The target is a DUF192 domain-containing protein from a Dehalococcoidia bacterium, and the binder is a 72-residue minibinder.

Target sequence: MSLKGHAFVLEIAATPAERARGLMHRESLAENAGMLFVFPQESHLNFWMKNTLISLDILYMDSAGVVVDIQTMVPQPGVPDSELRHYPSAAPAQYALEINAGLAESLGFAVGNQAYFR

Starting binder sequence: MTDEEKKEAALRLIREELPEEEQPAFIARVEEIFDKGEADHFGGIEAMDNLRQYAQFLIAYIRLELDGEFDQ

Predicted complex (target, then binder):
Amino acid sequence: MSLKGHAFVLEIAATPAERARGLMHRESLAENAGMLFVFPQESHLNFWMKNTLISLDILYMDSAGVVVDIQTMVPQPGVPDSELRHYPSAAPAQYALEINAGLAESLGFAVGNQAYFR
Amino acid sequence: MTDEEKKEAALRLIREELPEEEQPAFIARVEEIFDKGEADHFGGIEAMDNLRQYAQFLIAYIRLELDGEFDQ
């Protein structure tokens, strides 16, 4: 996948189990690594950082691969599920990209950017 | 989406898609989650406006929980 000419090597989370697991328990990601979450249809998405140990940028993308929202998510170690922060998408999305926190800003990613999944 | 709709969607999916021997554990956990008023902890996760996706996520979450994947 590439975005604004920057290529990423992504793990794919396309089943409910893969999406629920996400990047849980990962202690690091390589600079150009991440996870692409693939949903069966566009909907308002919502993510949390349950058992997630590294700070992440999340880029929500619509069915065309256009970025519709960008947020930074931080670990909450020891926080019970009922108290975890939620990061809902600002608009309907069919994809979510998780990458190391700070990359969206440093690489100039913005709402309206087109992702290429090849 | 009401709590009753969410619970019914989850229970239906369990009965339709899980092997009968697995169903009691999943049903019990769904009943507990809704009895404790915890449905909203999952109501916005993945899909805030889709009952089927809510139910699929909840069942996937319960499977990871029962398999011990949160205890790492």
């Amino acid at each position: 996948m590439s975005l604004k000419g920057h290529a990423f090597v992504l793990e794919i989370a396309a089943t409910p189990a893969e999406r629920a697991r996400g990047l849980m328990h990962r202690e690091s990601l390589a600079e150009n690594a991440g996870m692409l979450f693939v949903f069966p249809q566009e909907s308002h998405l919502n993510f949390w950082m349950k058992n997630t140990l590294i700070s992440l940028d999340i880029l929500y993308m619509d069915s065309a691969g256009v970025v519709v929202d960008i947020q930074t998510m931080v670990p909450q170690p020891g926080v019970p599920d009922s108290e975890l922060r939620h990061y809902p998408s600002a608009a309907p999305a069919q994809y979510a990209l998780e990458i190391n926190a700070g990359l969206a800003e440093s690489l100039g990613f913005a709402v309206g950017n087109q992702a290429y999944f090849r | 989406m009401t709590d009753e709709e969410k619970k019914e969607a989850a229970l239906r999916l369990i009965r339709e898609e899980l092997p009968e021997e697995e169903q009691p554990a999943f049903i019990a956990r769904v009943e507990e989650i809704f009895d404790k008023g915890e449905a909203d902890h999952f109501g916005g996760i993945e899909a805030m406006d889709n009952l089927r996706q809510y139910a699929q996520f909840l069942i996937a979450y319960i499977r990871l929980e029962l398999d011990g994947e949160f205890d790492q």

Every structure and every outcome described here is computed, the binding effects being judged by a model's own scoring of the interface; nothing has been measured.

The site on the target is built mostly from loops. Its centre is the stretch from Pro40 to Asn51, where Trp48 offers a broad aromatic surface and Asn46 and Phe47 offer backbone for pairing. On one side lies a helix with Pro16, Ala17, Arg19, Ala20 and Arg21; on the other lie Asp81, Ser82 and His86. Phe37 and Phe39 sit on strands behind, and Met24 and His25 mark one edge.

The starting binder meets this surface with its third and fourth helices, the loop between them and its C-terminal tail. On helix 3, His41 touches the target's Ser82 and Phe42 lies against Trp48. In the loop, Ile45 covers Trp48 and His86, while Glu46 forms a salt bridge with Arg19. On helix 4, Phe57, Ala60 and Leu64 face the target's helix, and Tyr61 reaches Trp48, Lys50 and Asp81. In the tail, Glu69 pairs with Arg21 and Phe70 covers Met24 and Lys50.

The first candidate is Phe42Leu, at the end of helix 3. Its affinity for the target is estimated to be higher than that of the starting design, so the swap is kept. Phe42 rests against the target's Trp48, and Leu42 does the same with a smaller, still greasy side chain. Elsewhere the model adds hydrogen bonds from the side chains of His41 and Asp49 to the backbones of Ser82 and His44, and from the backbone of Phe70 to Asn51. Leucine's smaller size may let the surrounding parts settle closer.

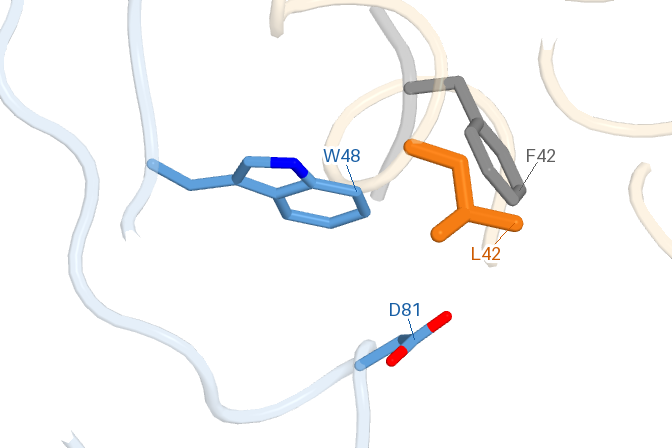
Close-up of Phe42Leu, with the old side chain in gray, the new one in orange and the target's Trp48 and Asp81 in blue. In every panel, a dashed line is a polar contact in that particular model; the text follows the consensus of the predictions, so the two can differ.

The second candidate is Asp40Asn, one turn-step earlier on helix 3. Grafting it onto the best design so far is predicted to loosen the grip on the target, and it is dropped. Residue 40 lies only at the fringe of the interface, near the target's His86, before and after the swap. The losses appear nearby: His41's hydrogen bond to Ser82, Leu42's contact with Trp48 and Glu46's salt bridge with Arg19. The swap removes a negative charge, but the contacts don't show how that would cause these losses.

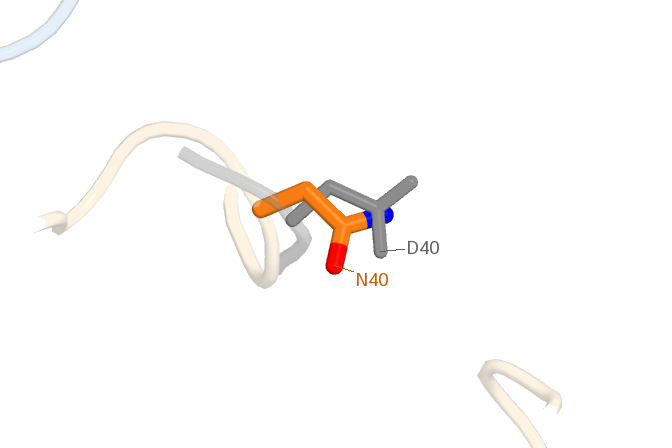
Close-up of Asp40Asn, with no target residue close enough to be drawn.

Next comes Ile45Phe, in the loop after helix 3. With it installed, the binder is predicted to prove far inferior, and Ile45 stays. Ile45 lies against the target's Trp48 and His86, and its backbone pairs with that of Phe47. For Phe45 the model finds no placement it trusts, so no new contacts can be read. The larger aromatic ring may simply be too bulky here.

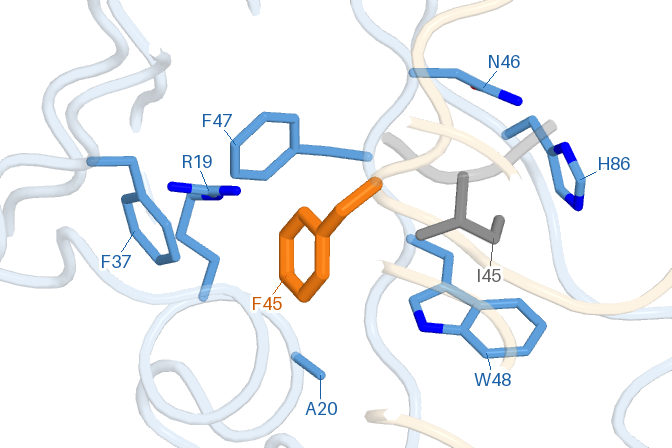
Close-up of Ile45Phe, with the target's Arg19, Ala20, Phe37, Asn46, Phe47, Trp48 and His86.

The same position then takes Ile45Ser. The complex with this variant is predicted to bind much less tightly than the best design so far, which carries on unchanged. Serine is small and polar where isoleucine gives Trp48 and His86 a greasy surface. Again the predicted pose is too uncertain to interpret, but the loss of hydrophobic contact is a likely part of the reason.

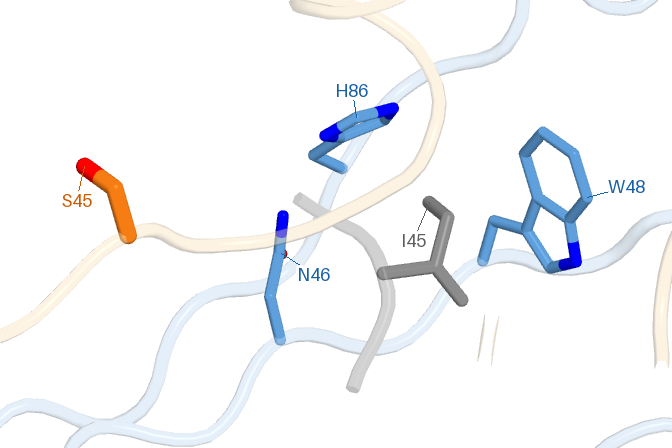
Close-up of Ile45Ser, the variant laid onto the earlier design's pose, with the target's Asn46, Trp48 and His86.

Phe70Tyr changes the C-terminal tail. Computed against the best design so far, the outcome is negative for binding, and the swap is not kept. Phe70 covers the target's Met24 and Lys50, with a backbone hydrogen bond to Asn51, and Tyr70 keeps all of these. The one recorded loss is distant: His41's hydrogen bond to the backbone of Ser82. Tyrosine adds a polar hydroxyl to the ring, but the contacts don't explain why that should hurt.

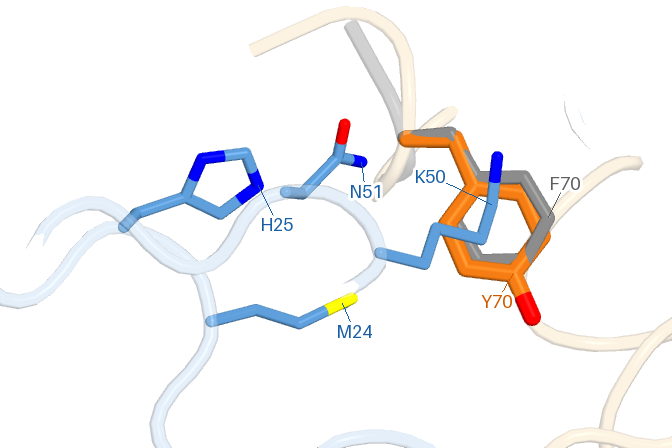
Close-up of Phe70Tyr, with the target's Met24, His25, Lys50 and Asn51.

Asp49Phe falls in the loop leading to helix 4. Computationally, the binder carrying it compares very unfavorably with the best design so far, and Asp49 is retained. Asp49 touches the target's Ser43, and its side chain hydrogen-bonds to the backbone of His44. Phenylalanine's side chain cannot form such a bond, which probably matters. The model offers no reliable arrangement for the variant.

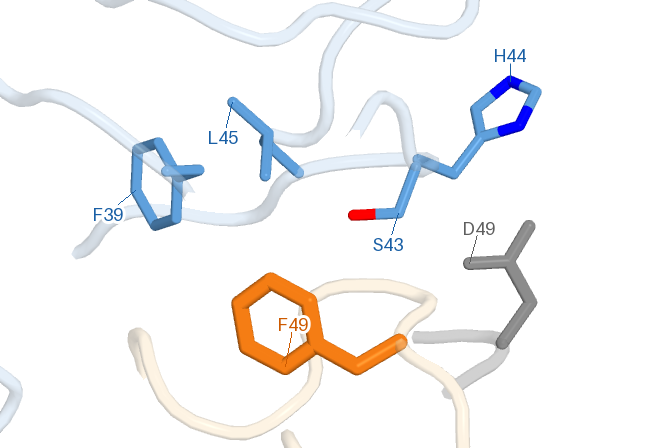
Close-up of Asp49Phe, the variant laid onto the earlier design's pose, with the target's Phe39, Ser43, His44 and Leu45.

Ala60Ser is a small change on helix 4. The variant's affinity for the target is estimated to be much lower than that of the best design so far, and alanine remains. Ala60 sits against the target's Pro16, a nonpolar neighbour. Serine adds just one hydroxyl, which may be unwelcome at a close nonpolar contact, though so large a predicted drop is more than the contacts explain. No dependable pose emerges.

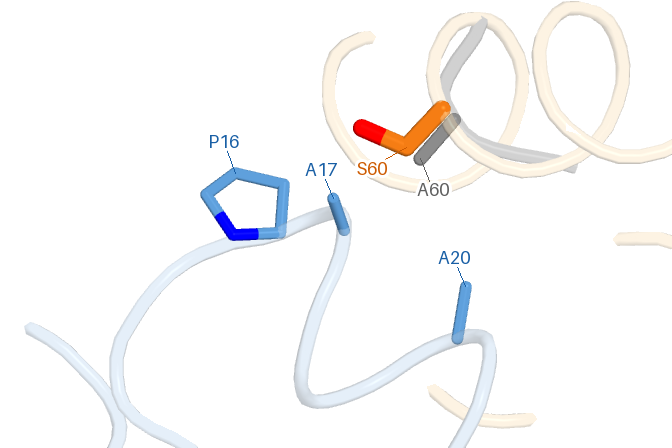
Close-up of Ala60Ser, with the target's Pro16, Ala17 and Ala20.

Ile45Asp returns to the loop position facing Trp48 and His86. Grafting it onto the best design so far is predicted to loosen the grip greatly, and it goes no further. Aspartate replaces a greasy side chain with a charged one, a poor match for Trp48's largely nonpolar face. As with phenylalanine and serine here, the model cannot place the variant with confidence.

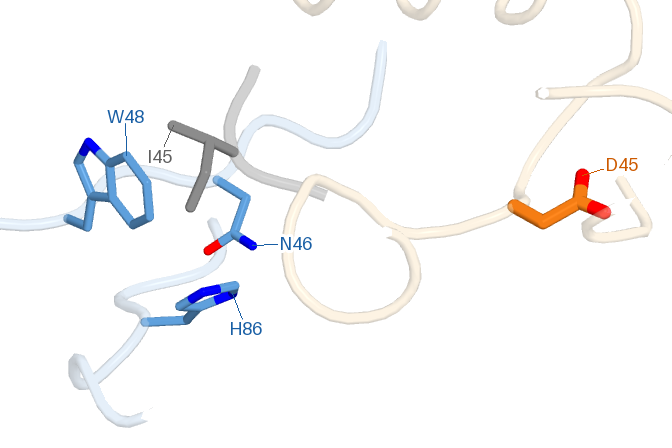
Close-up of Ile45Asp, the variant laid onto the earlier design's pose, with the target's Asn46, Trp48 and His86.

Phe57Asn swaps an aromatic residue on helix 4 for a polar one. With it installed, the binder is predicted to prove far inferior, so Phe57 is kept. Phe57 lies against Ala20 on the target's helix. Asparagine is smaller and polar, and likely gives up the hydrophobic contact. The resulting pose is too doubtful to say what replaces it.

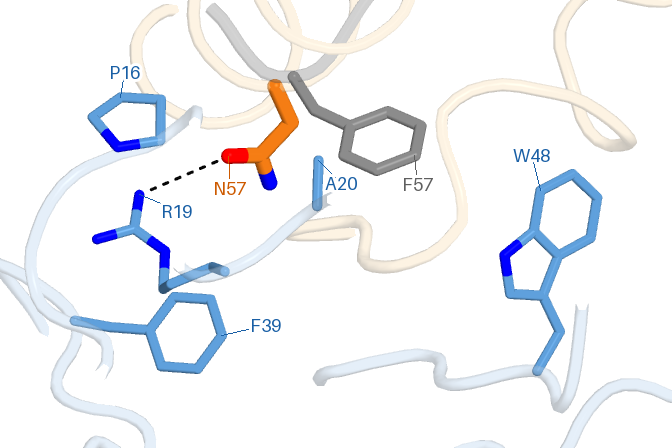
Close-up of Phe57Asn, with the target's Pro16, Arg19, Ala20, Phe39 and Trp48.

Phe57Met keeps that position hydrophobic but gives up the ring. The complex is predicted to bind less tightly than the best design so far, and the swap is set aside. Met57 keeps the contact with Ala20 and adds Pro16 and Arg19. Meanwhile His41 loses its hydrogen bond to Ser82, and Glu46 loses both its salt bridge with Arg19 and its contact with Phe39. More contacts at the changed residue do not mean a better design; the flexible methionine may fill the space less well than the ring.

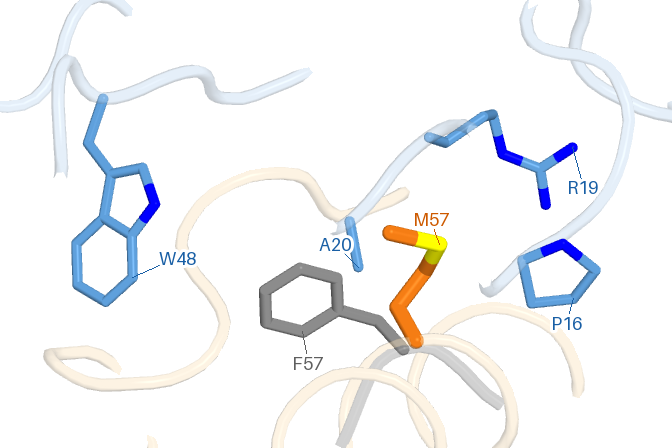
Close-up of Phe57Met, with the target's Pro16, Arg19, Ala20 and Trp48.

Phe70Arg brings a positive charge to the tail. Computed against the best design so far, the outcome is strongly negative for binding, and phenylalanine stays. Phe70 covers Met24 and Lys50 on the target. Arginine would bring its charge close to that of Lys50, and repulsion between them is a plausible cause. No trustworthy pose is available to check this.

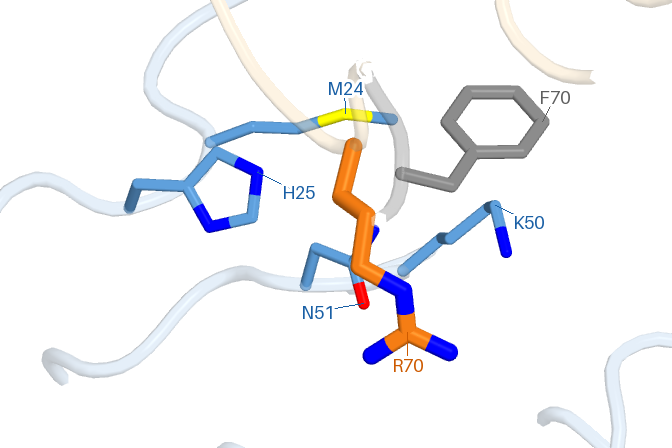
Close-up of Phe70Arg, the variant laid onto the earlier design's pose, with the target's Met24, His25, Lys50 and Asn51.

Gly44Val adds a side chain to the loop where there was none. Computationally, the binder carrying it compares very unfavorably with the best design so far, and Gly44 is retained. Gly44 works through its backbone, which hydrogen-bonds to the target's Asn46. Valine's branched bulk may crowd this close approach, or limit the loop's freedom to make it. The model is unsure where the variant sits.

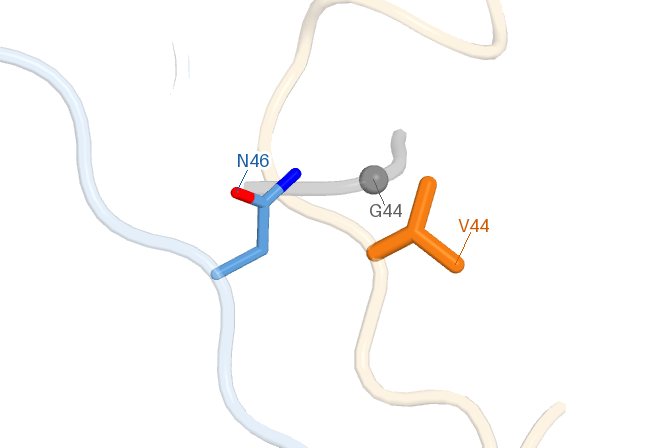
Close-up of Gly44Val, with the target's Asn46.

Leu64Ile, on helix 4, exchanges two side chains of equal size and similar greasiness. The variant's affinity is nevertheless estimated to be much lower than that of the best design so far, and leucine stays. Leu64 touches Ala20 and Arg21 on the target's helix. Only the branching differs, so shape is the likely issue, but without a confident pose the size of the effect remains unexplained.

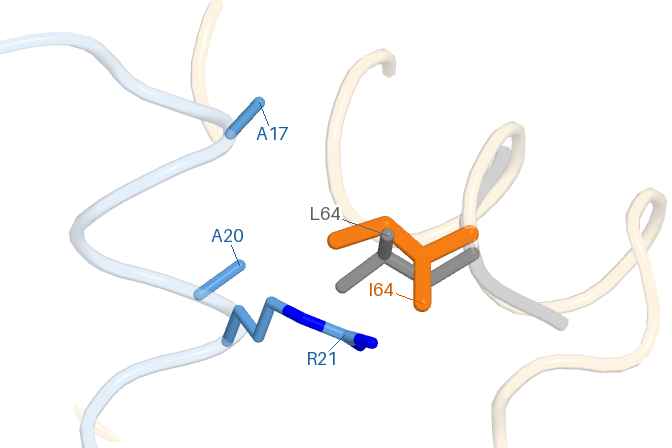
Close-up of Leu64Ile, with the target's Ala17, Ala20 and Arg21.

Asp49Gln tests a polar replacement in the loop. Grafting it onto the best design so far is predicted to weaken the grip greatly, and Asp49 again remains. Glutamine can still form hydrogen bonds, but it is longer and has no charge. Either difference could disturb the bond to His44's backbone and the contact with Ser43. The predicted placement is too uncertain to tell which.

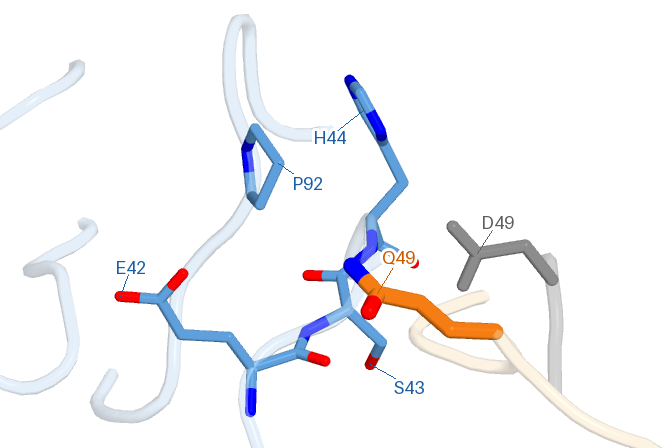
Close-up of Asp49Gln, the variant laid onto the earlier design's pose, with the target's Glu42, Ser43, His44 and Pro92.

Phe70Thr puts a small, partly polar residue in the tail. With it installed, the binder is predicted to prove inferior, and the swap is discarded. Thr70 still touches Lys50 and keeps the backbone hydrogen bond to Asn51, but no longer reaches Met24, as its smaller size would suggest. Farther off, Leu42 loses Trp48, and Glu46 loses its contacts with Arg19 and Phe39.

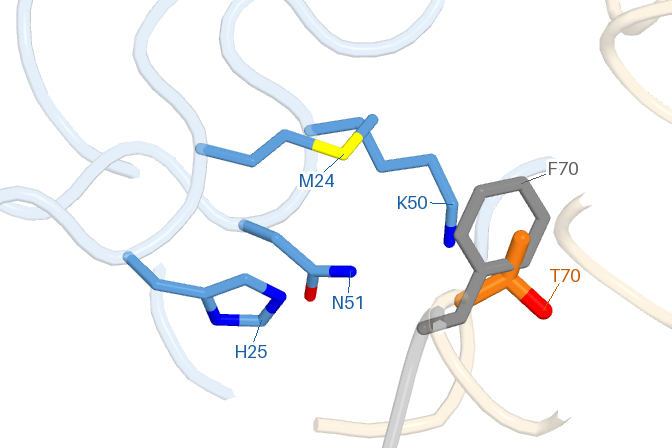
Close-up of Phe70Thr, with the target's Met24, His25, Lys50 and Asn51.

Asn50Trp places a large aromatic residue at the edge of the loop. The complex is predicted to bind much less tightly than the best design so far, and Asn50 is kept. Asn50 makes only marginal contact with the target's Gln41, so little is lost with it. The trouble more likely comes from tryptophan's bulk, though no reliable pose shows where it would go.

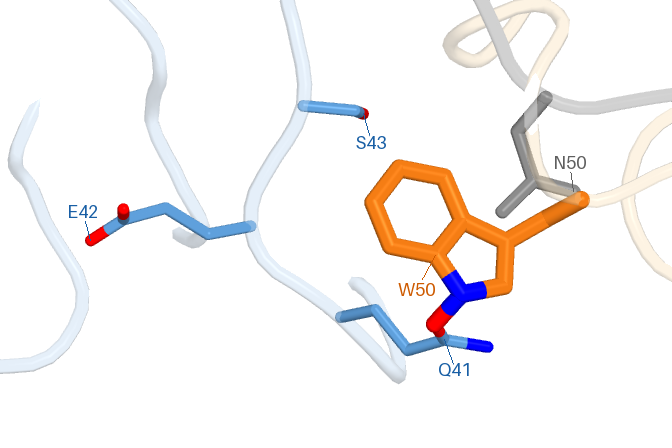
Close-up of Asn50Trp, with the target's Gln41, Glu42 and Ser43.

His41Ala trims a side chain on helix 3. Computed against the best design so far, the outcome is positive for binding, and the swap is carried forward alongside Leu42. His41 touches Ser82, with a side-chain hydrogen bond to its backbone and a backbone hydrogen bond to His86. Ala41 gives up only the side-chain bond. In return, Glu38 now meets Ser82, Phe57 meets Trp48 and Tyr61 meets Asp81. The smaller residue may allow a closer fit that outweighs the lost bond.

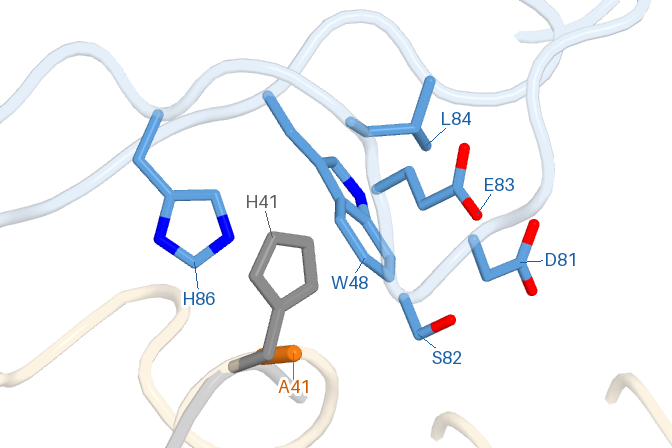
Close-up of His41Ala, with the target's Trp48, Asp81, Ser82, Glu83, Leu84 and His86.

Glu46Pro changes the loop residue that reaches Arg19. Computationally, the binder carrying it compares very unfavorably with the best design so far, and glutamate stays for now. Glu46 has a salt bridge with Arg19, a contact with Phe39 and backbone pairing with Asn46. Proline removes the charge and also constrains the backbone, which may upset that pairing. The model gives no firm pose.

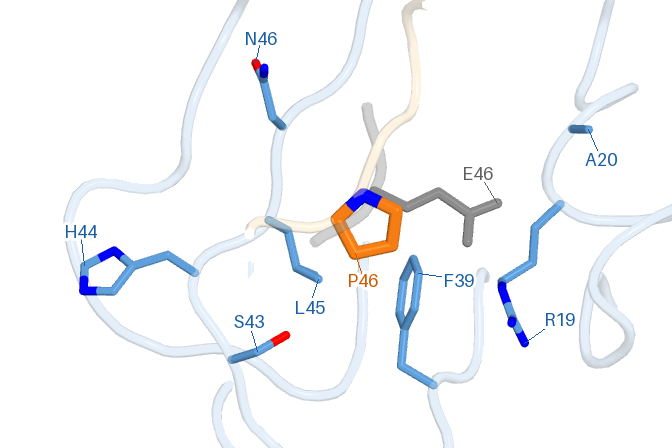
Close-up of Glu46Pro, with the target's Arg19, Ala20, Phe39, Ser43, His44, Leu45 and Asn46.

Glu46Ala removes the same charge but leaves an ordinary backbone. The variant's affinity is estimated to be higher than that of the best design so far, and it becomes the new best. The salt bridge with Arg19 and the contact with Phe39 disappear, while the backbone pairing with Asn46 remains. Gly43 gains a backbone hydrogen bond to Asn46, and Gly44 pairs with the backbones of Phe47 and Trp48. Ile45 loses Asn46 and His86, and one hydrogen bond between Asp49 and His44 goes. The shorter side chain may let the loop lie closer, making up for the lost charge pair.

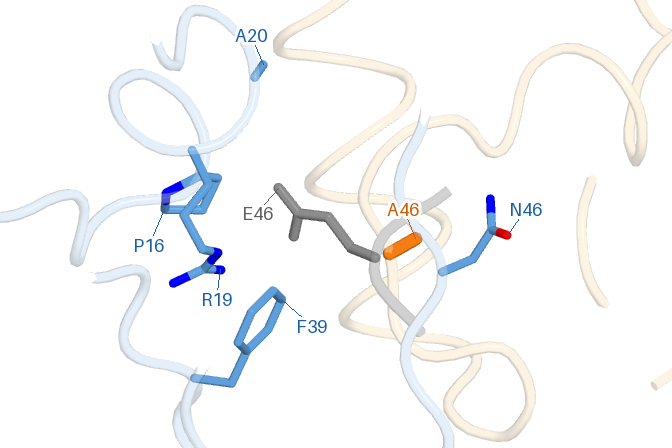
Close-up of Glu46Ala, with the target's Pro16, Arg19, Ala20, Phe39 and Asn46.

The overall best design therefore carries His41Ala + Phe42Leu + Glu46Ala, and it is predicted to bind far better than the starting design.

Final binder sequence: MTDEEKKEAALRLIREELPEEEQPAFIARVEEIFDKGEADALGGIAAMDNLRQYAQFLIAYIRLELDGEFDQ

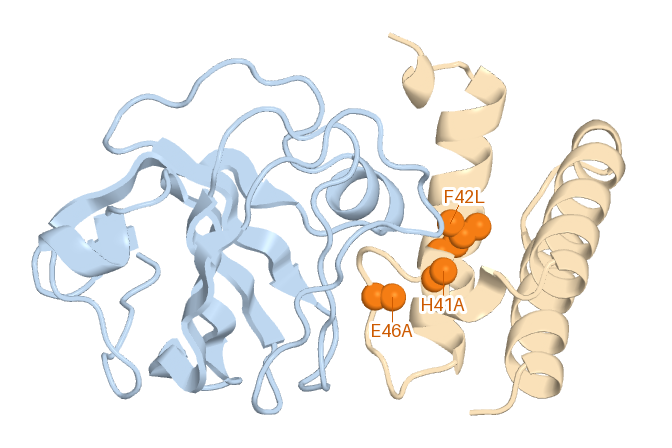
The whole final complex, with the target in pale blue, the binder in pale orange and the side chains that differ from the start shown as orange spheres.

What the predictions favor for this target is a compact, mostly nonpolar surface around Trp48, joined to a loop that pairs through its backbone. On helix 3, they favor small or medium side chains: alanine over histidine at 41, near Ser82, and leucine over phenylalanine at 42, against Trp48. Asp40 is best left alone, though the reason is unclear.

In the loop, Gly44 is favored without a side chain, and Ile45 as a medium-sized greasy residue; a larger ring, a small polar group and a charge all fare far worse there. At 46, alanine is preferred to glutamate, while proline is strongly disfavored, which suggests that the backbone matters more than the salt bridge with Arg19. Asp49 appears to need its short, charged side chain beside Ser43 and His44, and Asn50 should not become tryptophan.

On helix 4, the predictions favor an aromatic Phe57, with methionine a lesser substitute and asparagine much worse. Ala60 and Leu64 tolerate neither of the subtle changes tried. In the tail, Phe70 is favored over tyrosine and threonine, and strongly over arginine, which would sit near Lys50. Tyr61 and the Glu69 salt bridge with Arg21 belong to the final interface, but no swap tests them.

The wider lesson is to avoid judging a swap by the contacts it keeps or loses at its own position. His41Ala and Glu46Ala both give up polar contacts and are still predicted to improve binding, while Phe57Met gains contacts at its own position and is predicted to weaken it. Here, fit across the whole interface seems to count for more than any single bond.